# Tuning a nanobody against dynein light chain roadblock

The target is dynein light chain roadblock: MASEVEDTLKRIQSHRGVIGTIVVNNEGIPIKSTLDNSTSVQYAGLIQQLADKARSVVRDLDPSNDLMFLRMRTKKHEIMVAPDKDFIMIVIQNPTEAQS

The starting nanobody, numbered sequentially along its chain: QVQLVESGGGSVQAGGSLRLSCAASGSTSSLKAMGWFRQAPGKEREGVAALRVKSGTTYYADSVKGRFTVSLDNAKNTVYLQMNSLKPEDTALYYCAAVTLGIKDVLNENHMQYWGQGTQVTVSA

Predicted starting complex, target first:
Amino acid sequence: MASEVEDTLKRIQSHRGVIGTIVVNNEGIPIKSTLDNSTSVQYAGLIQQLADKARSVVRDLDPSNDLMFLRMRTKKHEIMVAPDKDFIMIVIQNPTEAQS
Amino acid sequence: QVQLVESGGGSVQAGGSLRLSCAASGSTSSLKAMGWFRQAPGKEREGVAALRVKSGTTYYADSVKGRFTVSLDNAKNTVYLQMNSLKPEDTALYYCAAVTLGIKDVLNENHMQYWGQGTQVTVSA
Repeated sequence: MASEVEDTLKRIQSHRGVIGTIVVNNEGIPIKSTLDNSTSVQYAGLIQQLADKARSVVRDLDPSNDLMFLRMRTKKHEIMVAPDKDFIMIVIQNPTEAQS
Repeated sequence: QVQLVESGGGSVQAGGSLRLSCAASGSTSSLKAMGWFRQAPGKEREGVAALRVKSGTTYYADSVKGRFTVSLDNAKNTVYLQMNSLKPEDTALYYCAAVTLGIKDVLNENHMQYWGQGTQVTVSA
């Protein structure tokens, strides 16, 4: 169980274009991160609020549904957010790998 | 978009010095870290020296501490690597790299976003 999560993180971190990863607990605290502390706290807090709202929207549109993941492309990064029962996984990617 | 161009590579005798330059152009105001990586023939690329743009904090691989100095000229958006007391083991293709995200380990190549084409450094015995 714990090794499956860690193996998944290692696999994600090895993908080309992944420049950062954060695992955030249900209290908004980063429990694993490749980012510095201030960046980790900033991303964790803001993205958890966004993910909570996105989940609420999905559930309001259809109460039998749930958010599987959220992907945001910004000018500088692509940010993927995968909520789970016990944590949120945040993956930051270089958008150049996704652009052609 | 950021472009990085290295210069200053060359051949030198062991014990000598070289200074590498990396000029950054484009959307450089968003850079959070810049640094130098190297790849010797048949080896994996490794972090050599890097700095955080805002704080100026520097980081070095153990193999180059005391011999190499990384610095930044903010006005020119140019990062330098002063390499002193060069050894044959320092022979490698040296790359400049940069990232727009506050990463924990600035010597980890996997977390760099922009790369130069590299400049060769050859140190003869």

All structures and mutation effects here come from computational predictions rather than measurements.

## Round 1: S30N and I103Y

The binder's S30, in the CDR1 loop, rests against target K76, while I103 in CDR3 grazes target I19, T34, L35 and D36. In silico, S30N with I103Y should sharply lower affinity. No reliable bound structure emerges, so neither mutation can be singled out. The starting design remains the baseline, which changes only when a variant beats it.

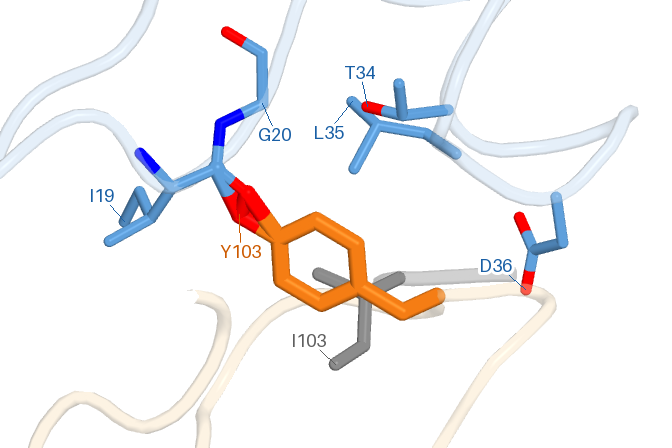
I103Y near target I19, T34, L35 and D36, with the old side chain gray, the new one orange and target residues blue. These views use one predicted model apiece and draw its polar contacts as dashes; the discussion ignores those that don't recur across predictions.

## Round 2: V99A and L101I

In CDR3, V99 brushes target I19, and L101 nestles among target I19, L35, Y43, H77 and I92. According to the prediction, V99A with L101I makes the binder worse at holding the target.

A99 has no stable contact, I101 trades target I19 for T39, and binder Q113 loses its backbone hydrogen bond to target N94. Isoleucine branches closer to the backbone than leucine and may fit this largely hydrophobic pocket less well.

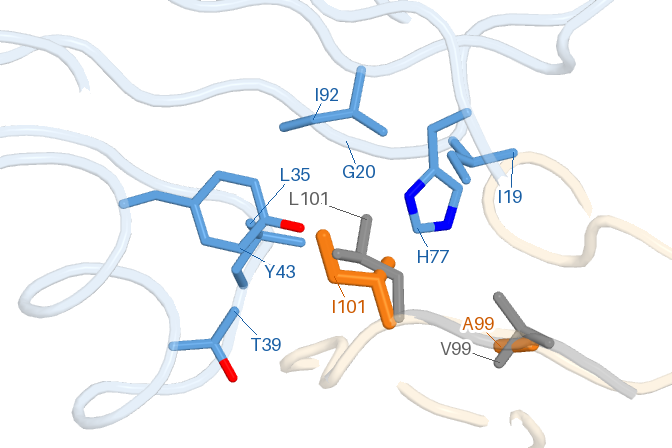
L101I and V99A with target I19, L35, T39, Y43, H77 and I92.

## Round 3: V99T and N110Y

Both CDR3 residues lightly touch target I19, and N110 also skims target V18. For the V99T and N110Y variant, predicted affinity declines steeply. The complex cannot be modelled with confidence, and such faint original contacts don't explain why.

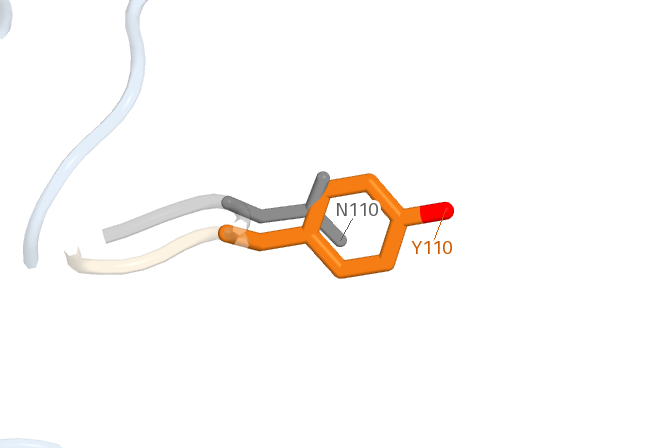
N110Y, with no target residue close enough to draw.

## Round 4: T100E, G102D and E109K

Within CDR3, T100 hydrogen-bonds to target H77, G102 pairs backbones with target D36, and E109 has no lasting contact. For binding, T100E, G102D and E109K together are predicted to be very harmful. The binder finds no convincing placement. Repulsion between the new D102 and target D36 is one possible cause.

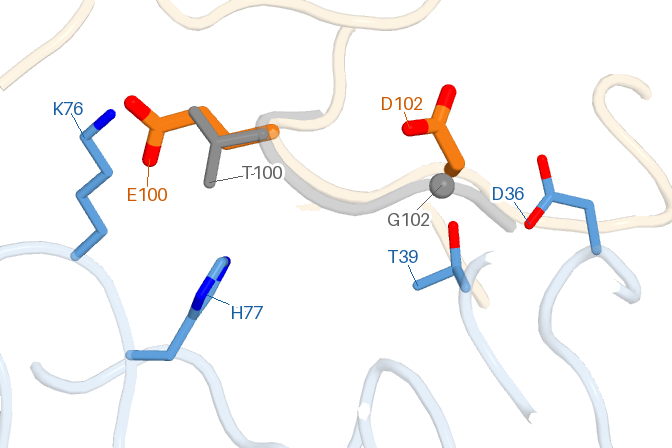
G102D and T100E with target D36, T39, K76 and H77.

## Round 5: R52P and L101K

R52 in CDR2 forms a salt bridge with target D36, and binder L101 fills the hydrophobic pocket. R52P with L101K is expected to render the binder far less potent than the baseline. No dependable complex forms, perhaps because proline cannot keep the salt bridge and lysine's charge is costly to bury.

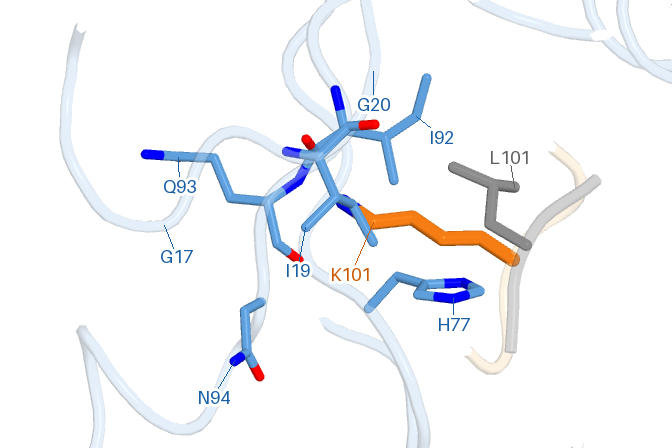
L101K laid onto the baseline's pose, near target I19, H77, I92 and N94.

## Round 6: I103T and Q113S

Binder I103 only grazes the target, whereas Q113 in CDR3 hydrogen-bonds to the backbone of target K76 and, through its own backbone, to target N94. In silico, I103T with Q113S should greatly lower affinity. The binding mode becomes uncertain. Serine may be too short to replace glutamine, though I103T could also contribute.

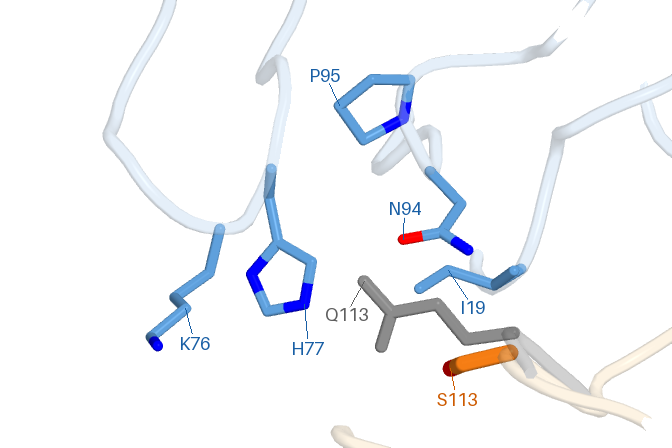
Q113S with target I19, K76, H77, N94 and P95.

## Round 7: G102N and Q113R

Binder G102 bonds to the backbone of target D36, and binder Q113 links target K76 and N94. According to the prediction, G102N with Q113R makes the binder much worse at holding the target. There is no trustworthy structure to inspect, but target K76 might repel the new arginine.

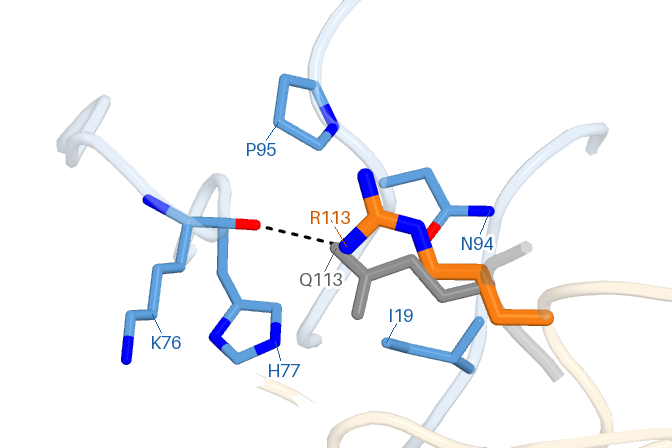
Q113R with target I19, K76, H77, N94 and P95.

## Round 8: T100R and N110M

Binder T100 hydrogen-bonds to target H77, while binder N110 skims target V18 and I19. For the T100R and N110M variant, computed affinity declines. R100 now lies against target K76, and M110 against target S14. Trading a hydrogen bond for neighboring positive charges plausibly accounts for the loss.

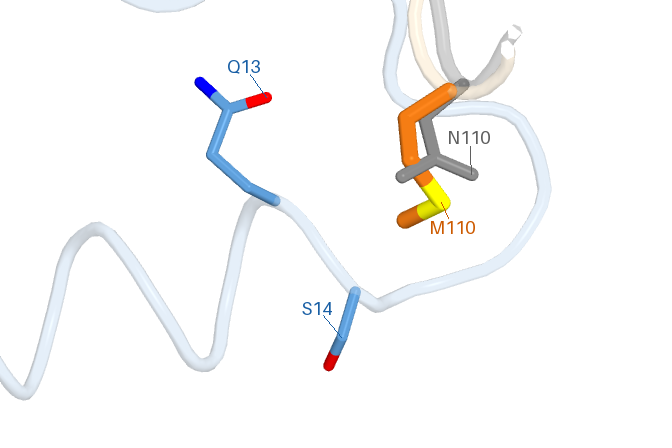
N110M with target Q13 and S14.

## Round 9: S30L, G102S and K104R

Binder S30 and G102 meet target K76 and D36, respectively. K104 in CDR3 hydrogen-bonds to the backbones of target S33 and T34 and leans on L35. For binding, S30L, G102S and K104R together are predicted to be harmful.

All three positions keep their contacts, and R104 adds hydrogen bonds to target L35 and N37. However, binder L101 loses touch with target Y43 and H77, suggesting that extra bonds don't repay a loosened pocket.

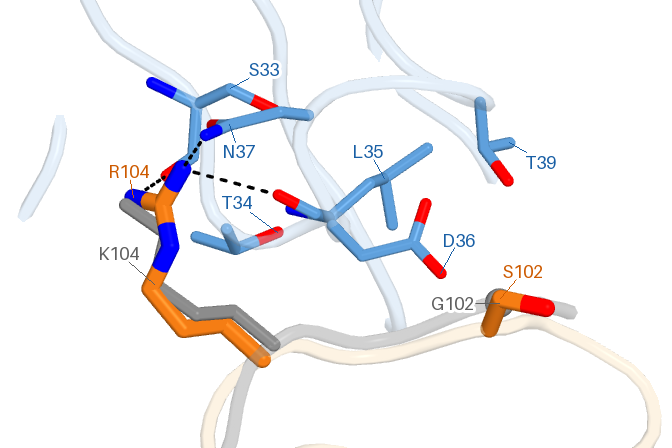
K104R and G102S with target S33 through N37 and T39.

## Round 10: R52V, G102P and D105G

Binder R52 and G102 both hold target D36, and D105 in CDR3 brushes target T34. R52V, G102P and D105G are expected to leave the binder far less potent than the baseline. No credible bound arrangement appears. Valine has no charge and proline no backbone NH, so both links to D36 may be lost.

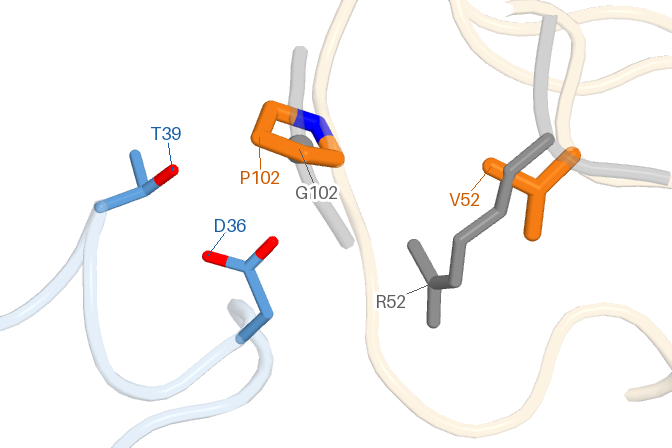
G102P and R52V with target D36 and T39.

## Round 11: S30P and D105E

Binder S30 sits against target K76, and binder D105 just reaches target T34. In silico, S30P with D105E should lower affinity. P30 keeps its contact, while E105 has no consistent partner. These small shifts don't clearly explain the decline.

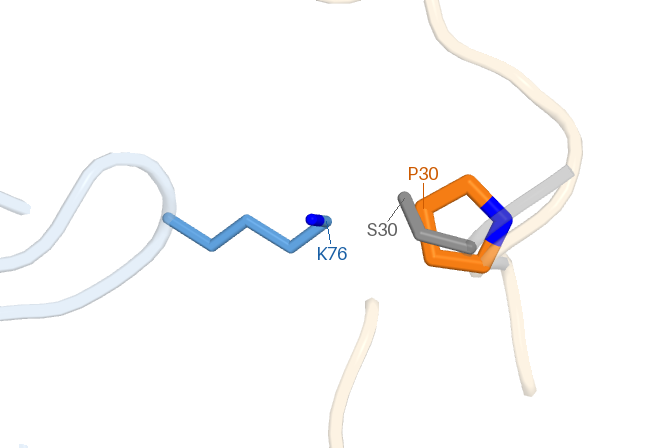
S30P beside target K76.

## Round 12: K104N and H111F

Binder K104 grips target S33 through L35, and H111 in CDR3 lies against target I19 and T34. According to the prediction, K104N with H111F makes the binder about as good at holding the target as before, so neither is kept.

N104 loses the bond to target S33 but retains the other contacts, and F111 packs where histidine did. Both mutations may be neutral, or their effects may cancel.

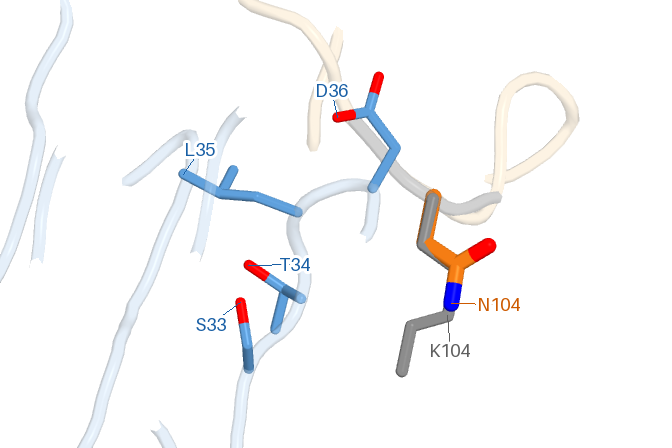
K104N with target S33, T34, L35 and D36.

## Round 13: K104L and D105E

Binder K104 bonds to target S33 and T34, and its neighbor D105 grazes T34. For the K104L and D105E variant, modelled affinity declines. L104 loses only the S33 bond, and E105 still grazes T34. Round 12 tolerates that same loss, so suspicion falls partly on D105E, which round 11 shares.

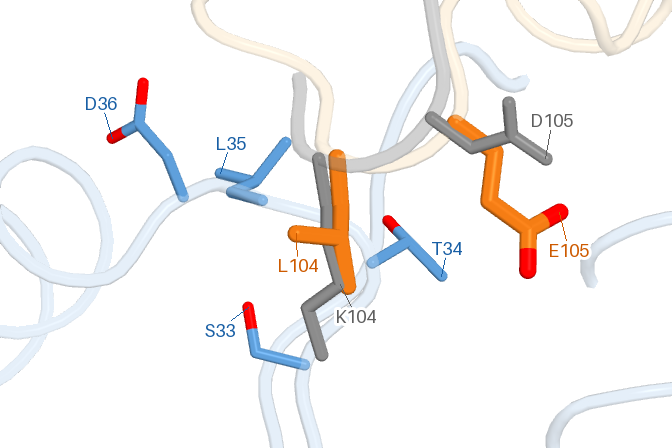
K104L and D105E with target S33, T34, L35 and D36.

## Round 14: L101E, G102T and I103V

Binder L101 occupies the pocket, G102 pairs with target D36, and I103 makes glancing contacts nearby. For binding, L101E, G102T and I103V together are predicted to be harmful.

E101 hydrogen-bonds to target Y43 and H77 and forms a salt bridge with K76, but leaves L35 and I92. T102 and V103 add packing against target D36 and L35, while binder S30 loses target K76 and binder T100 its bond to H77. The new polar links probably cannot replace leucine's hydrophobic fit.

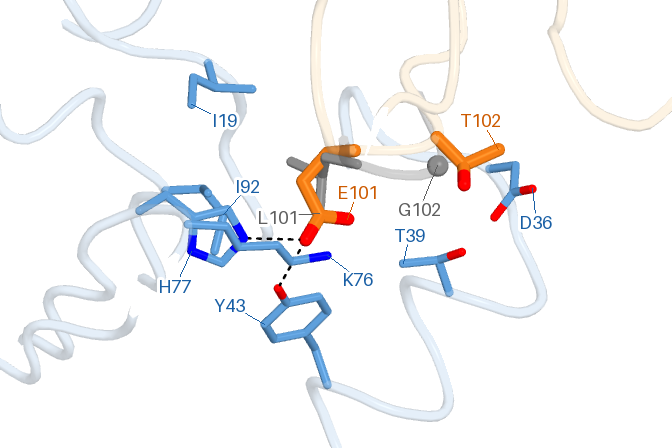
L101E and G102T with target I19, D36, Y43, K76, H77 and I92.

## Round 15: H111F and Q113M

Binder H111 covers target I19 and T34, and binder Q113 bonds to target K76 and N94. H111F with Q113M is expected to render the binder more potent, and the pair joins the baseline.

F111 keeps histidine's contacts. M113 gives up the K76 bond, retains its backbone bond to N94 and settles against target I19, H77 and N94. Added hydrophobic contact may explain the gain, though neither mutation is tested alone.

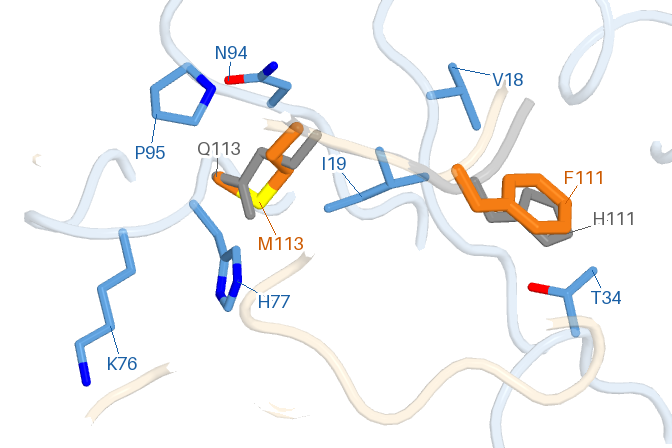
Q113M and H111F with target I19, T34, K76, H77 and N94.

## Round 16: G102Q, K104W and D105Y

Binder G102, K104 and D105 line the target stretch from S33 to D36. In silico, G102Q, K104W and D105Y should drastically lower affinity. The binder's position becomes unreliable. Three larger side chains at once may disrupt the backbone pairing.

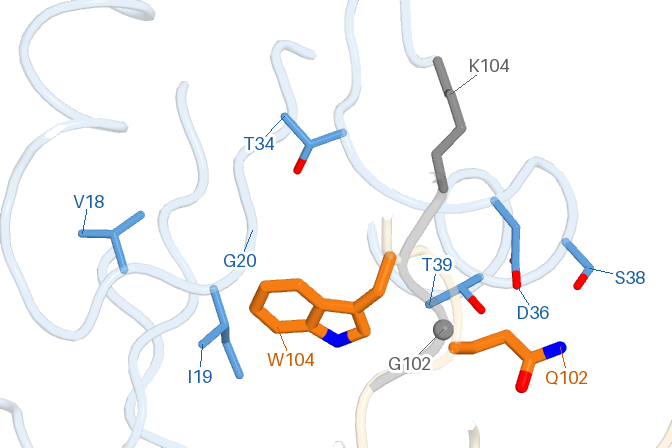
K104W and G102Q laid onto the baseline's pose, near target I19, T34, D36 and T39.

## Round 17: S30D and T100D

Binder S30 touches target K76, and binder T100 hydrogen-bonds to target H77. According to the prediction, S30D with T100D makes the binder better at holding the target, and both are carried forward.

D30 adds a salt bridge to K76, while D100 keeps the H77 bond and also presses against that residue. Acidic side chains appear to suit this basic patch, even though binder R52 loses its salt bridge to target D36 and binder M113 its contact with target I19.

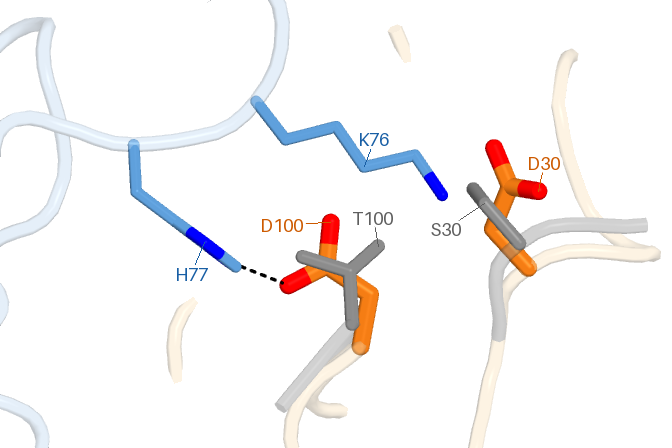
T100D and S30D with target K76 and H77.

## Round 18: G102R, F111R and M113Q

Binder G102 pairs with target D36, F111 covers target I19 and T34, and M113 contacts target H77, N94 and P95. For the G102R, F111R and M113Q variant, predicted affinity improves, making it the baseline.

R102 keeps the backbone bond and lies against the oppositely charged D36. R111 hydrogen-bonds to the backbones of target Q13 and V18, and the restored Q113 regains its bond to target K76. Together these gains may outweigh the binder's framework R45 now sitting near the like-charged target R16.

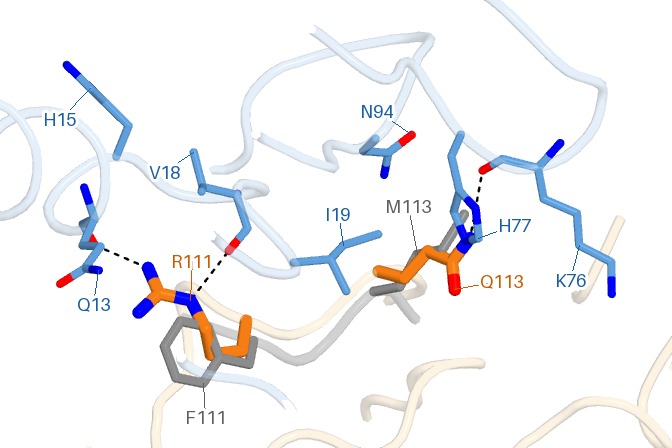
M113Q and F111R with target Q13, V18, I19, K76, H77 and N94.

## What this target wants

The round 18 design is the best overall, with predicted binding far better than at the start. It carries S30D, T100D, G102R and H111R: QVQLVESGGGSVQAGGSLRLSCAASGSTSDLKAMGWFRQAPGKEREGVAALRVKSGTTYYADSVKGRFTVSLDNAKNTVYLQMNSLKPEDTALYYCAAVDLRIKDVLNENRMQYWGQGTQVTVSA

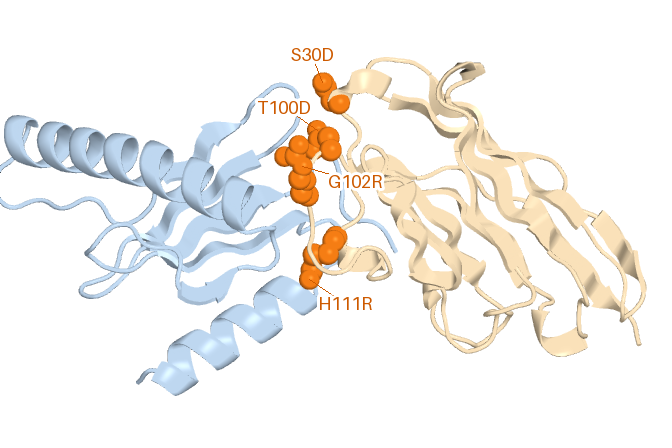
The final complex, with the target pale blue, the binder pale orange and side chains that differ from the start as orange spheres.

The predictions favor an interface carried mainly by CDR3, although mutations always come in groups, so individual preferences are inferred. At its center, leucine at binder position 101 suits the pocket of target I19, Y43, H77 and I92, supported by hydrophobic I103. Binder positions 102 and 104 pair backbones with target D36 and T34, and the favored design has arginine and lysine there.

Around that core, the predictions favor aspartates at binder positions 30 and 100, facing target K76 and H77. Polar N110 and R111 bond to the target backbone between Q13 and V18, while binder position 113 accepts glutamine or methionine.

They disfavor variants that put charge or isoleucine at binder position 101, arginine at 100 or 113 near target K76, proline or aspartate at 102, or several bulky replacements along the paired backbone. Extra hydrogen bonds seem a poor trade whenever the hydrophobic pocket loses its packing.